# An antibody Fv against an archaeal WGR domain

A histidine sits just past a short, glycine-rich loop in the WGR domain-containing protein of a Thorarchaeota archaeon, in the middle of the site our antibody Fv is modelled to cover. All structures and binding effects here are inferred by computation, and none has been observed.

Target: MGTNSKSTGQLIQVNPINGTQQFWNGELNGKSVTIHFGKVGTPGHRGSREFPSANAAEQFLALRVRQKLEEGYKPLPLRNNRR

Starting Fv: VH: EVKLVESGGGLVQPGGSLRLSCATSGFTFEDYMMAWVRQPPGKALEWLAFINNEEVFGTTDYSASVKGRFTISRDNSQSILYLQMNTLRAEDSATYYCARLDRIDDYLEYWGQGTLVTVSA VL: QVLMTQTPLSLPVSLGDQASISCRSSQSLKDLYGKSYLEWYLQKPGQSPKLLIYKVSERASGVPDRFSGSGSGTDFTLKISRVEAEDLGVYYCFQNFYRPGTFGGGTKLEIK

Here is the predicted structure of the unmutated complex.
Amino acid sequence: MGTNSKSTGQLIQVNPINGTQQFWNGELNGKSVTIHFGKVGTPGHRGSREFPSANAAEQFLALRVRQKLEEGYKPLPLRNNRR
Amino acid sequence: EVKLVESGGGLVQPGGSLRLSCATSGFTFEDYMMAWVRQPPGKALEWLAFINNEEVFGTTDYSASVKGRFTISRDNSQSILYLQMNTLRAEDSATYYCARLDRIDDYLEYWGQGTLVTVSA
Amino acid sequence: QVLMTQTPLSLPVSLGDQASISCRSSQSLKDLYGKSYLEWYLQKPGQSPKLLIYKVSERASGVPDRFSGSGSGTDFTLKISRVEAEDLGVYYCFQNFYRPGTFGGGTKLEIK
Repeated sequence: MGTNSKSTGQLIQVNPINGTQQFWNGELNGKSVTIHFGKVGTPGHRGSREFPSANAAEQFLALRVRQKLEEGYKPLPLRNNRR
Repeated sequence: EVKLVESGGGLVQPGGSLRLSCATSGFTFEDYMMAWVRQPPGKALEWLAFINNEEVFGTTDYSASVKGRFTISRDNSQSILYLQMNTLRAEDSATYYCARLDRIDDYLEYWGQGTLVTVSA
Repeated sequence: QVLMTQTPLSLPVSLGDQASISCRSSQSLKDLYGKSYLEWYLQKPGQSPKLLIYKVSERASGVPDRFSGSGSGTDFTLKISRVEAEDLGVYYCFQNFYRPGTFGGGTKLEIK
């Protein structure tokens, strides 16, 4: 597999009202960021964007991770989130 | 409150082009996935095209029947969904609906009233 | 991609009858936790389709409890316990678990 990719791992949010679990993860590969999100257990929604530079891609992904943590997403505490 | 209004349908010759619009209001458009679905007169519904929300950069997907001929797009600043239809054929004659997907369970939550496209010589 | 097969194509009934509509998918619509995802839409004459059921068995807001959905994996059923005149129209099953989404061919519920 690509050795240059960096993954955020899977982030999980549990809706406090109805208990629905949503996942989110991002993957950095050179100048490209891939976002994958959806309802836990389903294929979800995936998309990629190429940025002007690897640094721009990395800064974008870091910002999105921070925003997801602020929305209440949390990493899975005991698992390797390779997906 | 949530409103979807299709427009741009009409009579067009085979091989021609047409652009459909879906004006939306009552929600934060860029946060929602959107789709086009069509229905030929007296026939079944057919899913045509889908466009993601901005979280995944508005990526698109198409049914095999329209891939390469139709282009779904969105203008998030105007809250308008589009369907560009090129190389039209008689079998493309249908009522065209836009629809908004539910953010969590992806069902077709809201539908417009449809716009009729007739492809005839 | 995923083929959705509805039966019957036409279902003539008398008011008050029970009606049953079948939908079969060419691939399993079951997630990693065993939960299945299938929707039913009703299109009344001259109207846009409206959601009846999602996640196999969950009724959309305002849908009477005489409508019930069941099934799992590849086989799904919509039942109407006592058909009323307002229930007439064409019923479509729909999957959007795999891309692209796909509708069944429709079942026309009509008066005998």

Antibody residues are marked VH or VL and numbered sequentially along each chain; unmarked residues belong to the target. The histidine, His45, meets VH Met33 and VH Asp106. CDR-H2 lies across the neighbouring strands and reaches a helix, while VL covers the loop from Val40 to Gly44. Each round makes swaps in the parent sequence, meaning the best design so far.

## CDR-H2 and the light-chain loops

In round 1, the VH E55L/VL F97L change is predicted to hurt binding badly. In the parent, VH Glu55 hydrogen-bonds to Trp24, rests against Phe37 and forms salt bridges with Arg64 and Lys68 on the helix, while VL Phe97 covers Thr42 and Pro43. The variant cannot be placed reliably on the target. Leucine can make none of the glutamate's polar bonds, which makes that swap the likelier cause. The parent stays.

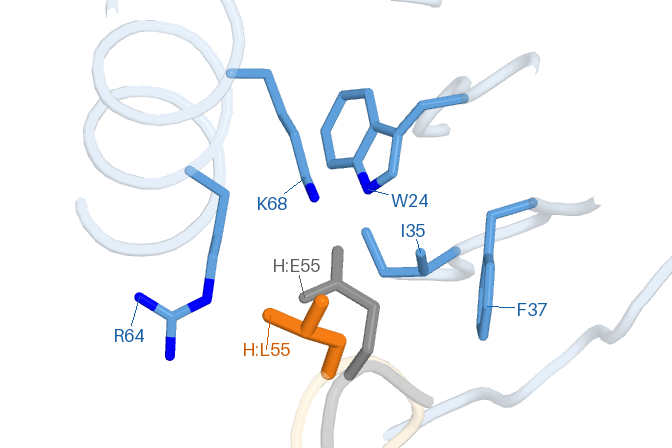
VH E55L, with the old side chain gray, the new one orange, and target residues Trp24, Ile35, Phe37, Arg64 and Lys68 blue. Only one of the repeated predictions is pictured each time, with dashes for its possible hydrogen bonds; the text counts only contacts that most of the models share.

The VH V56L/VL R99S variant of round 2 keeps roughly the same predicted affinity. VH Leu56 holds on to Ile35 and Phe37, trading Arg46 and Gly47 for His45, and VL Ser99 gives up only the arginine's glancing touch on His45. VH Asn52 gains a hydrogen bond to the Arg46 backbone. With no net gain, neither swap is kept.

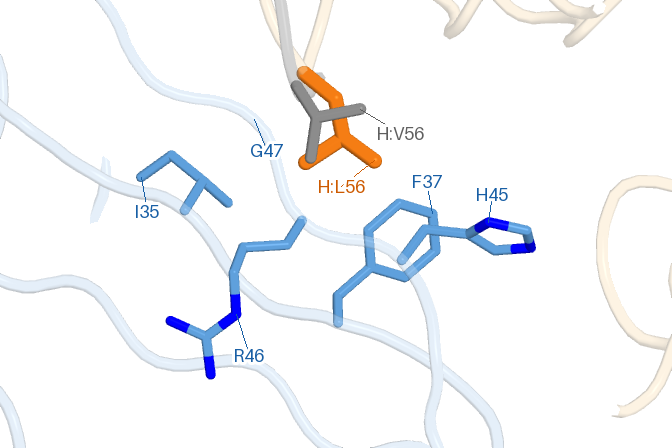
VH V56L with Ile35, Phe37, His45, Arg46 and Gly47.

Scoring VL L32S/R99K in round 3 suggests better binding. VL Ser32 sheds the leucine's packing against Gly41 but preserves the backbone-to-backbone hydrogen bond there. VL Lys99 hydrogen-bonds to His45, which the arginine only grazed, and VH Asn52 settles against the same ring. The new bond is a plausible source of the gain, and both swaps enter the parent sequence.

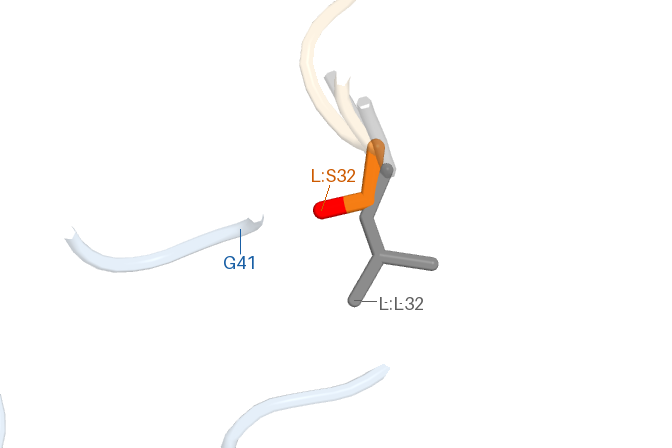
VL L32S beside Gly41.

Once VH E55N/VL D31Y is in the sequence, in round 4, affinity is expected to be far lower. No dependable complex emerges. VL Asp31 only skims the target loop, though a tyrosine could crowd it. VH Asn55 is polar but shorter than glutamate and uncharged, so it cannot reproduce the salt bridges to Arg64 and Lys68. Both swaps are dropped.

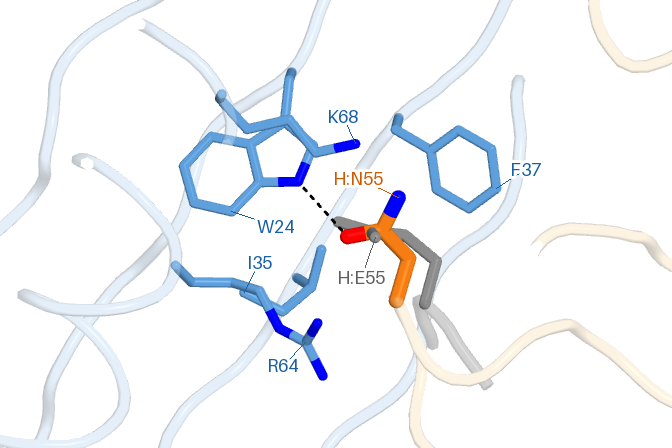
VH E55N with Trp24, Phe37, Arg64 and Lys68.

## Around His45 and Phe37

The VH M33W/VL Y33N change in round 5 hurts predicted binding. VH Trp33 adds Phe37 to the methionine's contact with His45, but VH Glu55 comes away from Ile35. VL Asn33 hardly reaches Val40, where the tyrosine covered both Val40 and Gly41. The lost packing may outweigh what the indole brings, and the parent stands.

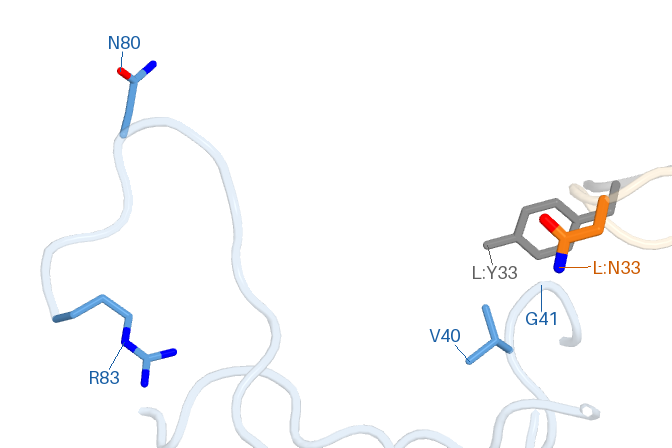
VL Y33N near Val40 and Gly41.

Round 6's VH M33V/V56M variant loses a great deal of affinity in the prediction. The short VH Val33 scarcely reaches His45, and VH Met56 lacks the Phe37 and Gly47 contacts that valine made there. VH Glu55 also loses its packing against Trp24 and Ile35. The whole patch appears to loosen, so neither swap goes forward.

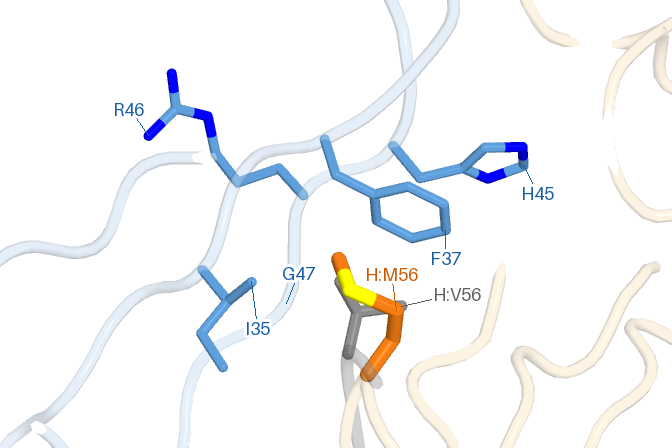
VH V56M with Ile35, Phe37, His45, Arg46 and Gly47.

## Lys39 and the glycine-rich loop

Scoring VL Y37E/F97L in round 7 points to better binding. VL Tyr37 lay against Lys39 and Thr42; the glutamate forms a salt bridge with Lys39, a natural partner for an acid. VL Leu97 covers Thr42 and Pro43 as phenylalanine did, VL Ser32 adds a hydrogen bond to the Gly41 backbone, and VL Tyr98 meets Pro43. Both swaps are kept. Seeing VL F97L in an improved design strengthens the case against VH E55L in round 1.

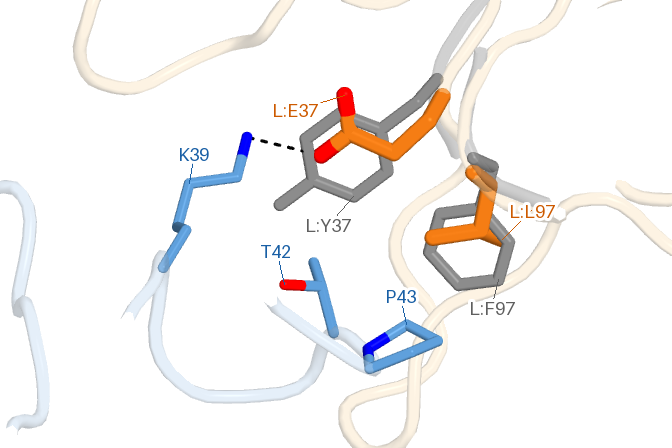
VL Y37E/F97L with Lys39, Thr42 and Pro43.

With VH T59R/VL Y33L in place in round 8, affinity is expected to be higher. VH Thr59 only brushed Arg46 and Gly47, whereas arginine is long enough to hydrogen-bond to the Arg46 backbone. VL Leu33 preserves the tyrosine's contacts with Val40 and Gly41, suggesting that this spot needs no aromatic ring. VH Asn52 also gains a hydrogen bond to His45. The pair joins the parent sequence.

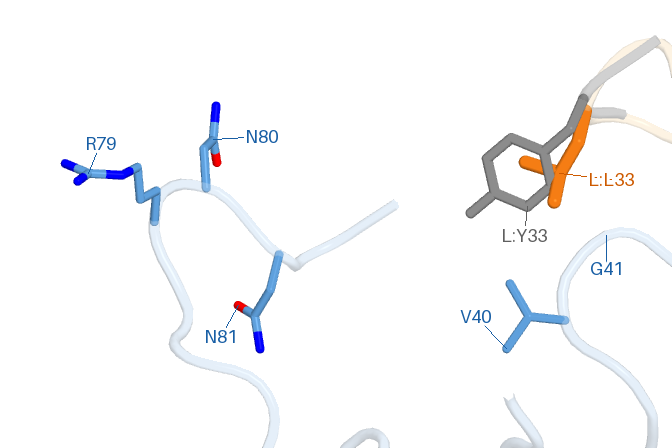
VL Y33L beside Val40 and Gly41.

## The basic residues and the CDR-H3 edge

In round 9, the VH E55R/D105Y change is computed to hurt binding severely. VH Arg55 would bring positive charge to Arg64 and Lys68, where glutamate complemented them, and VH Tyr105 cannot replace the aspartate's salt bridge to Lys39. The model finds no trustworthy arrangement, and either swap could be responsible. Both are discarded.

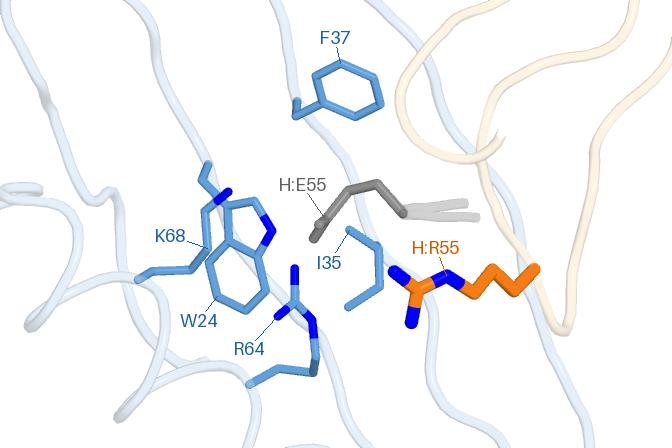
VH E55R laid onto the earlier design's pose, with Trp24, Arg64 and Lys68.

The VH M33N/VL L33Y variant in round 10 loses much of its predicted affinity. VH Asn33 hydrogen-bonds to His45 where methionine lay against it, and VL Tyr33 touches Val40 and Gly41 just as leucine did. Since earlier parents carried that tyrosine, I suspect the loss of methionine's nonpolar bulk, though the contacts hardly explain so large a drop. The parent is retained.

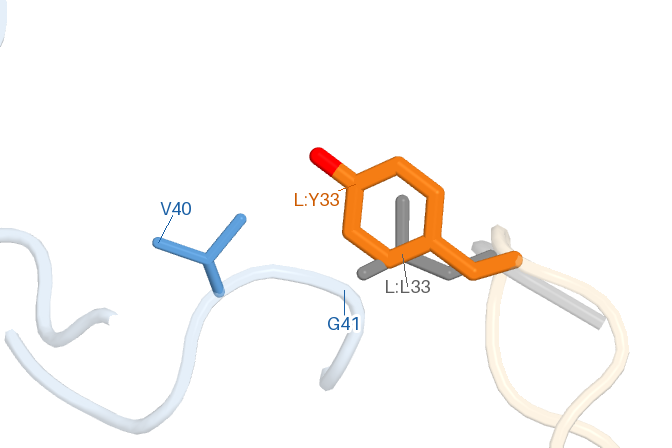
VL L33Y beside Val40 and Gly41.

Scoring VH R103V/I104T in round 11 suggests essentially unchanged binding. VH Val103 grazes Gln22, as the arginine did, and VH Thr104 touches Thr20 where isoleucine touched Gln22. This edge of the interface seems to ask little of its side chains. Neither swap is adopted.

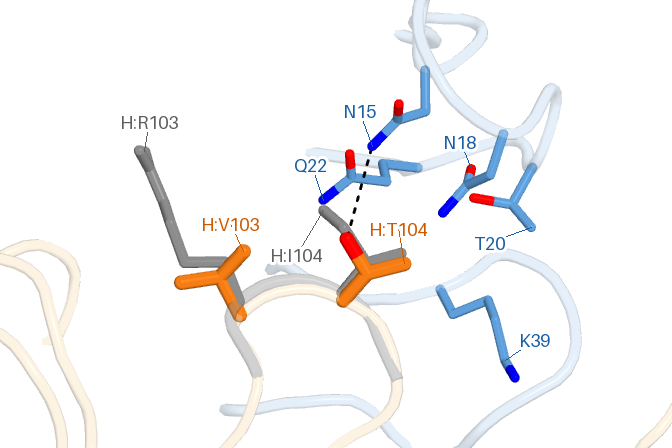
VH R103V/I104T near Asn15, Thr20 and Gln22.

## From Gly41 to His45

Once round 12 introduces VH D106K/VL S32L, predicted affinity is far lower. VH Lys106 lies against His45 without the aspartate's hydrogen bond, and reverses a charge in a loop that faces Lys39. VL Leu32 still touches Gly41 but no longer hydrogen-bonds to it, and VL Leu97 and VL Tyr98 come off Pro43. The damage may come from both chains, and the parent stays.

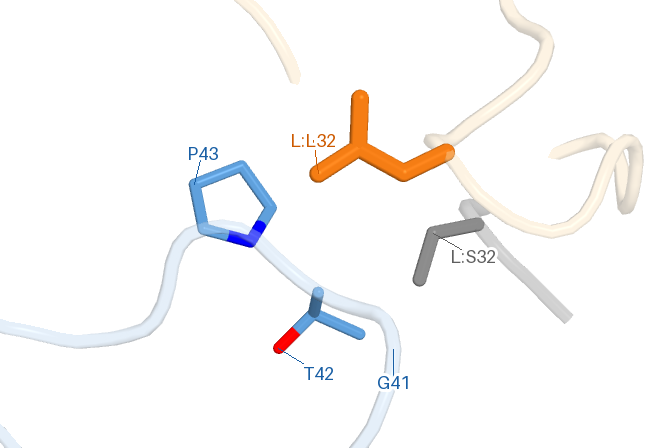
VL S32L with Gly41, Thr42 and Pro43.

The VL D31W/K99R change in round 13 is predicted to hurt binding, although the new residues look well engaged. VL Trp31 adds hydrogen bonds to the Gly41 and Thr42 backbone and extends the aspartate's packing to Pro43. VL Arg99 bonds to His45 and the Gly44 backbone, which the lysine only skims in this parent. However, VL Ser32 loses its added bond to Gly41, and VL Leu33 leaves Val40 and Gly41. The indole may be displacing its neighbours. Neither swap is kept.

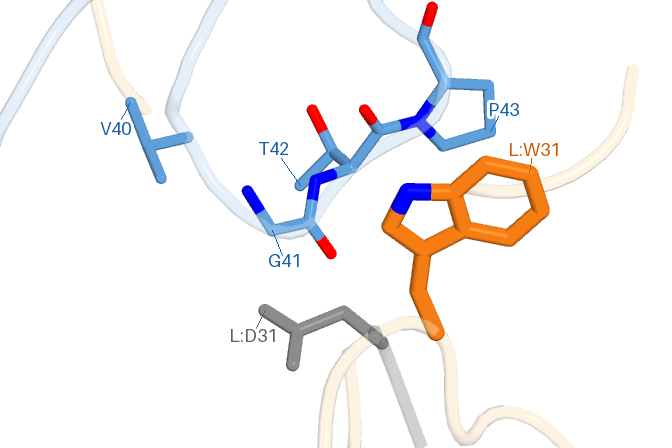
VL D31W with Val40, Gly41, Thr42 and Pro43.

## The strand face under CDR-H2

Round 14's VH D31E/N52G variant gains predicted affinity. VH position 31 has no lasting target contact with either acid, and VH Gly52 gives up the asparagine's hydrogen bond and packing at His45. In exchange, VH Asn53 meets Phe37 and VH Val56 regains His45. Glycine may let CDR-H2 settle against the strands, though the contacts alone leave the gain uncertain in origin. Both swaps pass into the parent sequence.

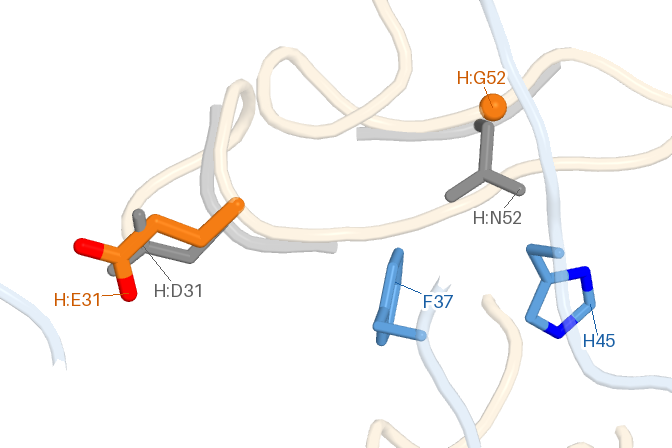
VH D31E/N52G with Phe37 and His45.

Scoring VH F57M/I104Q in round 15 suggests much poorer binding. VH Phe57 spans Ile35, Gly47, Ser48, Arg49 and Phe60, whereas methionine keeps only Arg49. VH Gln104 trades Thr20 for a hydrogen bond to Asn15 and stays on Gln22. Given that position's tolerance in round 11, the missing ring is the likelier cause. The parent stands.

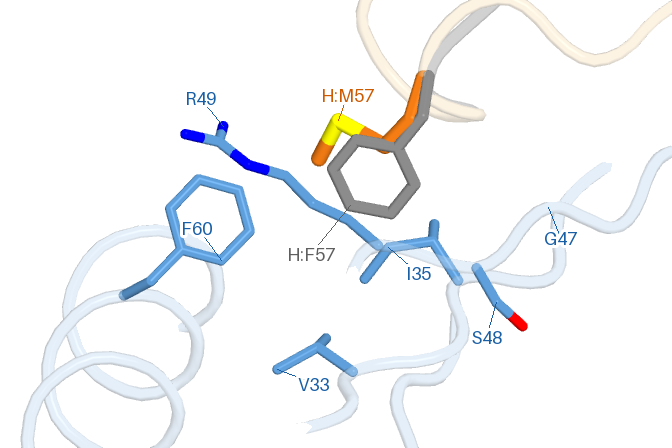
VH F57M with Ile35, Gly47, Ser48, Arg49 and Phe60.

With VH N53F/VL L97Y in round 16, affinity is expected to be much lower. The new aromatics touch the same residues as before, Phe37 for VH Phe53 and Thr42 and Pro43 for VL Tyr97. Yet VH Glu55 loses its salt bridge to Lys68, perhaps because the extra bulk shifts CDR-H2. Both swaps are set aside.

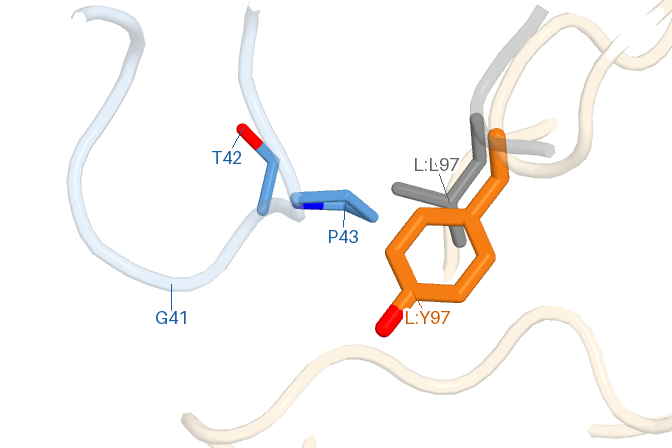
VL L97Y with Gly41, Thr42 and Pro43.

In round 17, the VH F57V/VL E37V change sharply weakens modelled binding. Neither valine stays in touch with the target, so the aromatic contact running from Ile35 to Phe60 and the VL salt bridge to Lys39 vanish together. VL Leu97 also leaves Pro43. The costs cannot be separated, and the parent is unchanged.

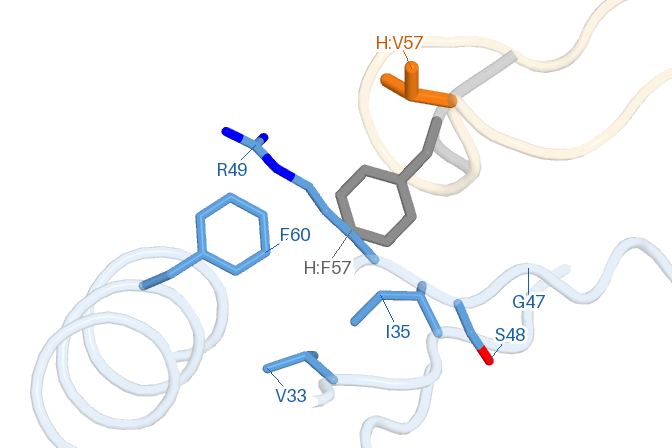
VH F57V with Ile35, Gly47, Ser48, Arg49 and Phe60.

## The whole interface

The best design comes from round 14 and carries VH D31E/N52G/T59R with VL L32S/Y33L/Y37E/F97L/R99K. It is predicted to bind far better than the starting Fv, with a confidently modelled interface.

Final Fv: VH: EVKLVESGGGLVQPGGSLRLSCATSGFTFEEYMMAWVRQPPGKALEWLAFIGNEEVFGRTDYSASVKGRFTISRDNSQSILYLQMNTLRAEDSATYYCARLDRIDDYLEYWGQGTLVTVSA VL: QVLMTQTPLSLPVSLGDQASISCRSSQSLKDSLGKSELEWYLQKPGQSPKLLIYKVSERASGVPDRFSGSGSGTDFTLKISRVEAEDLGVYYCFQNLYKPGTFGGGTKLEIK

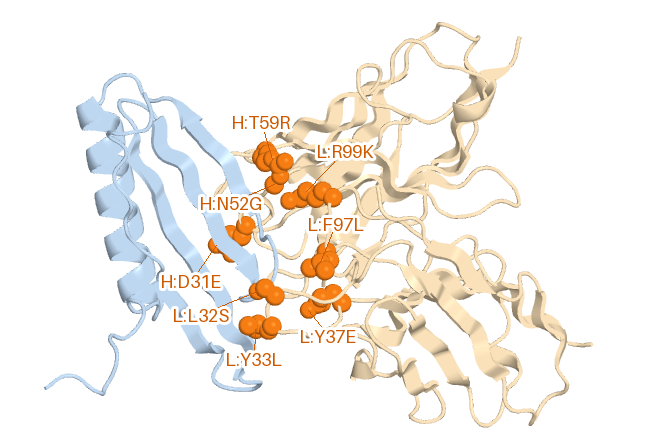
The final complex, with the target pale blue, the binder pale orange and side chains that differ from the start as orange spheres.

Because swaps came in pairs, preferences at single positions remain inferences. The predictions favor acids facing the target's basic residues: VH Glu55 for Arg64 and Lys68, with its hydrogen bond to Trp24, and VH Asp105 and VL Glu37 for Lys39. On the strands they favor an aromatic ring at VH Phe57, an aliphatic side chain such as VH Val56, and the reach of VH Arg59 to the Arg46 backbone, with glycine at VH position 52.

At His45, the favored partners are the flexible, nonpolar VH Met33 and the hydrogen-bonding VH Asp106 and VL Lys99. Along the glycine-rich loop, modest side chains suit the modelled fit: VL Ser32 bonding to the Gly41 backbone, and VL Leu33 and VL Leu97 covering the nonpolar surface.

The predictions weigh against removing or reversing those acids, replacing VH Phe57 or VH Met33, and adding large aromatics at VL position 31 or VH position 53, where a new contact may cost a neighbour its own.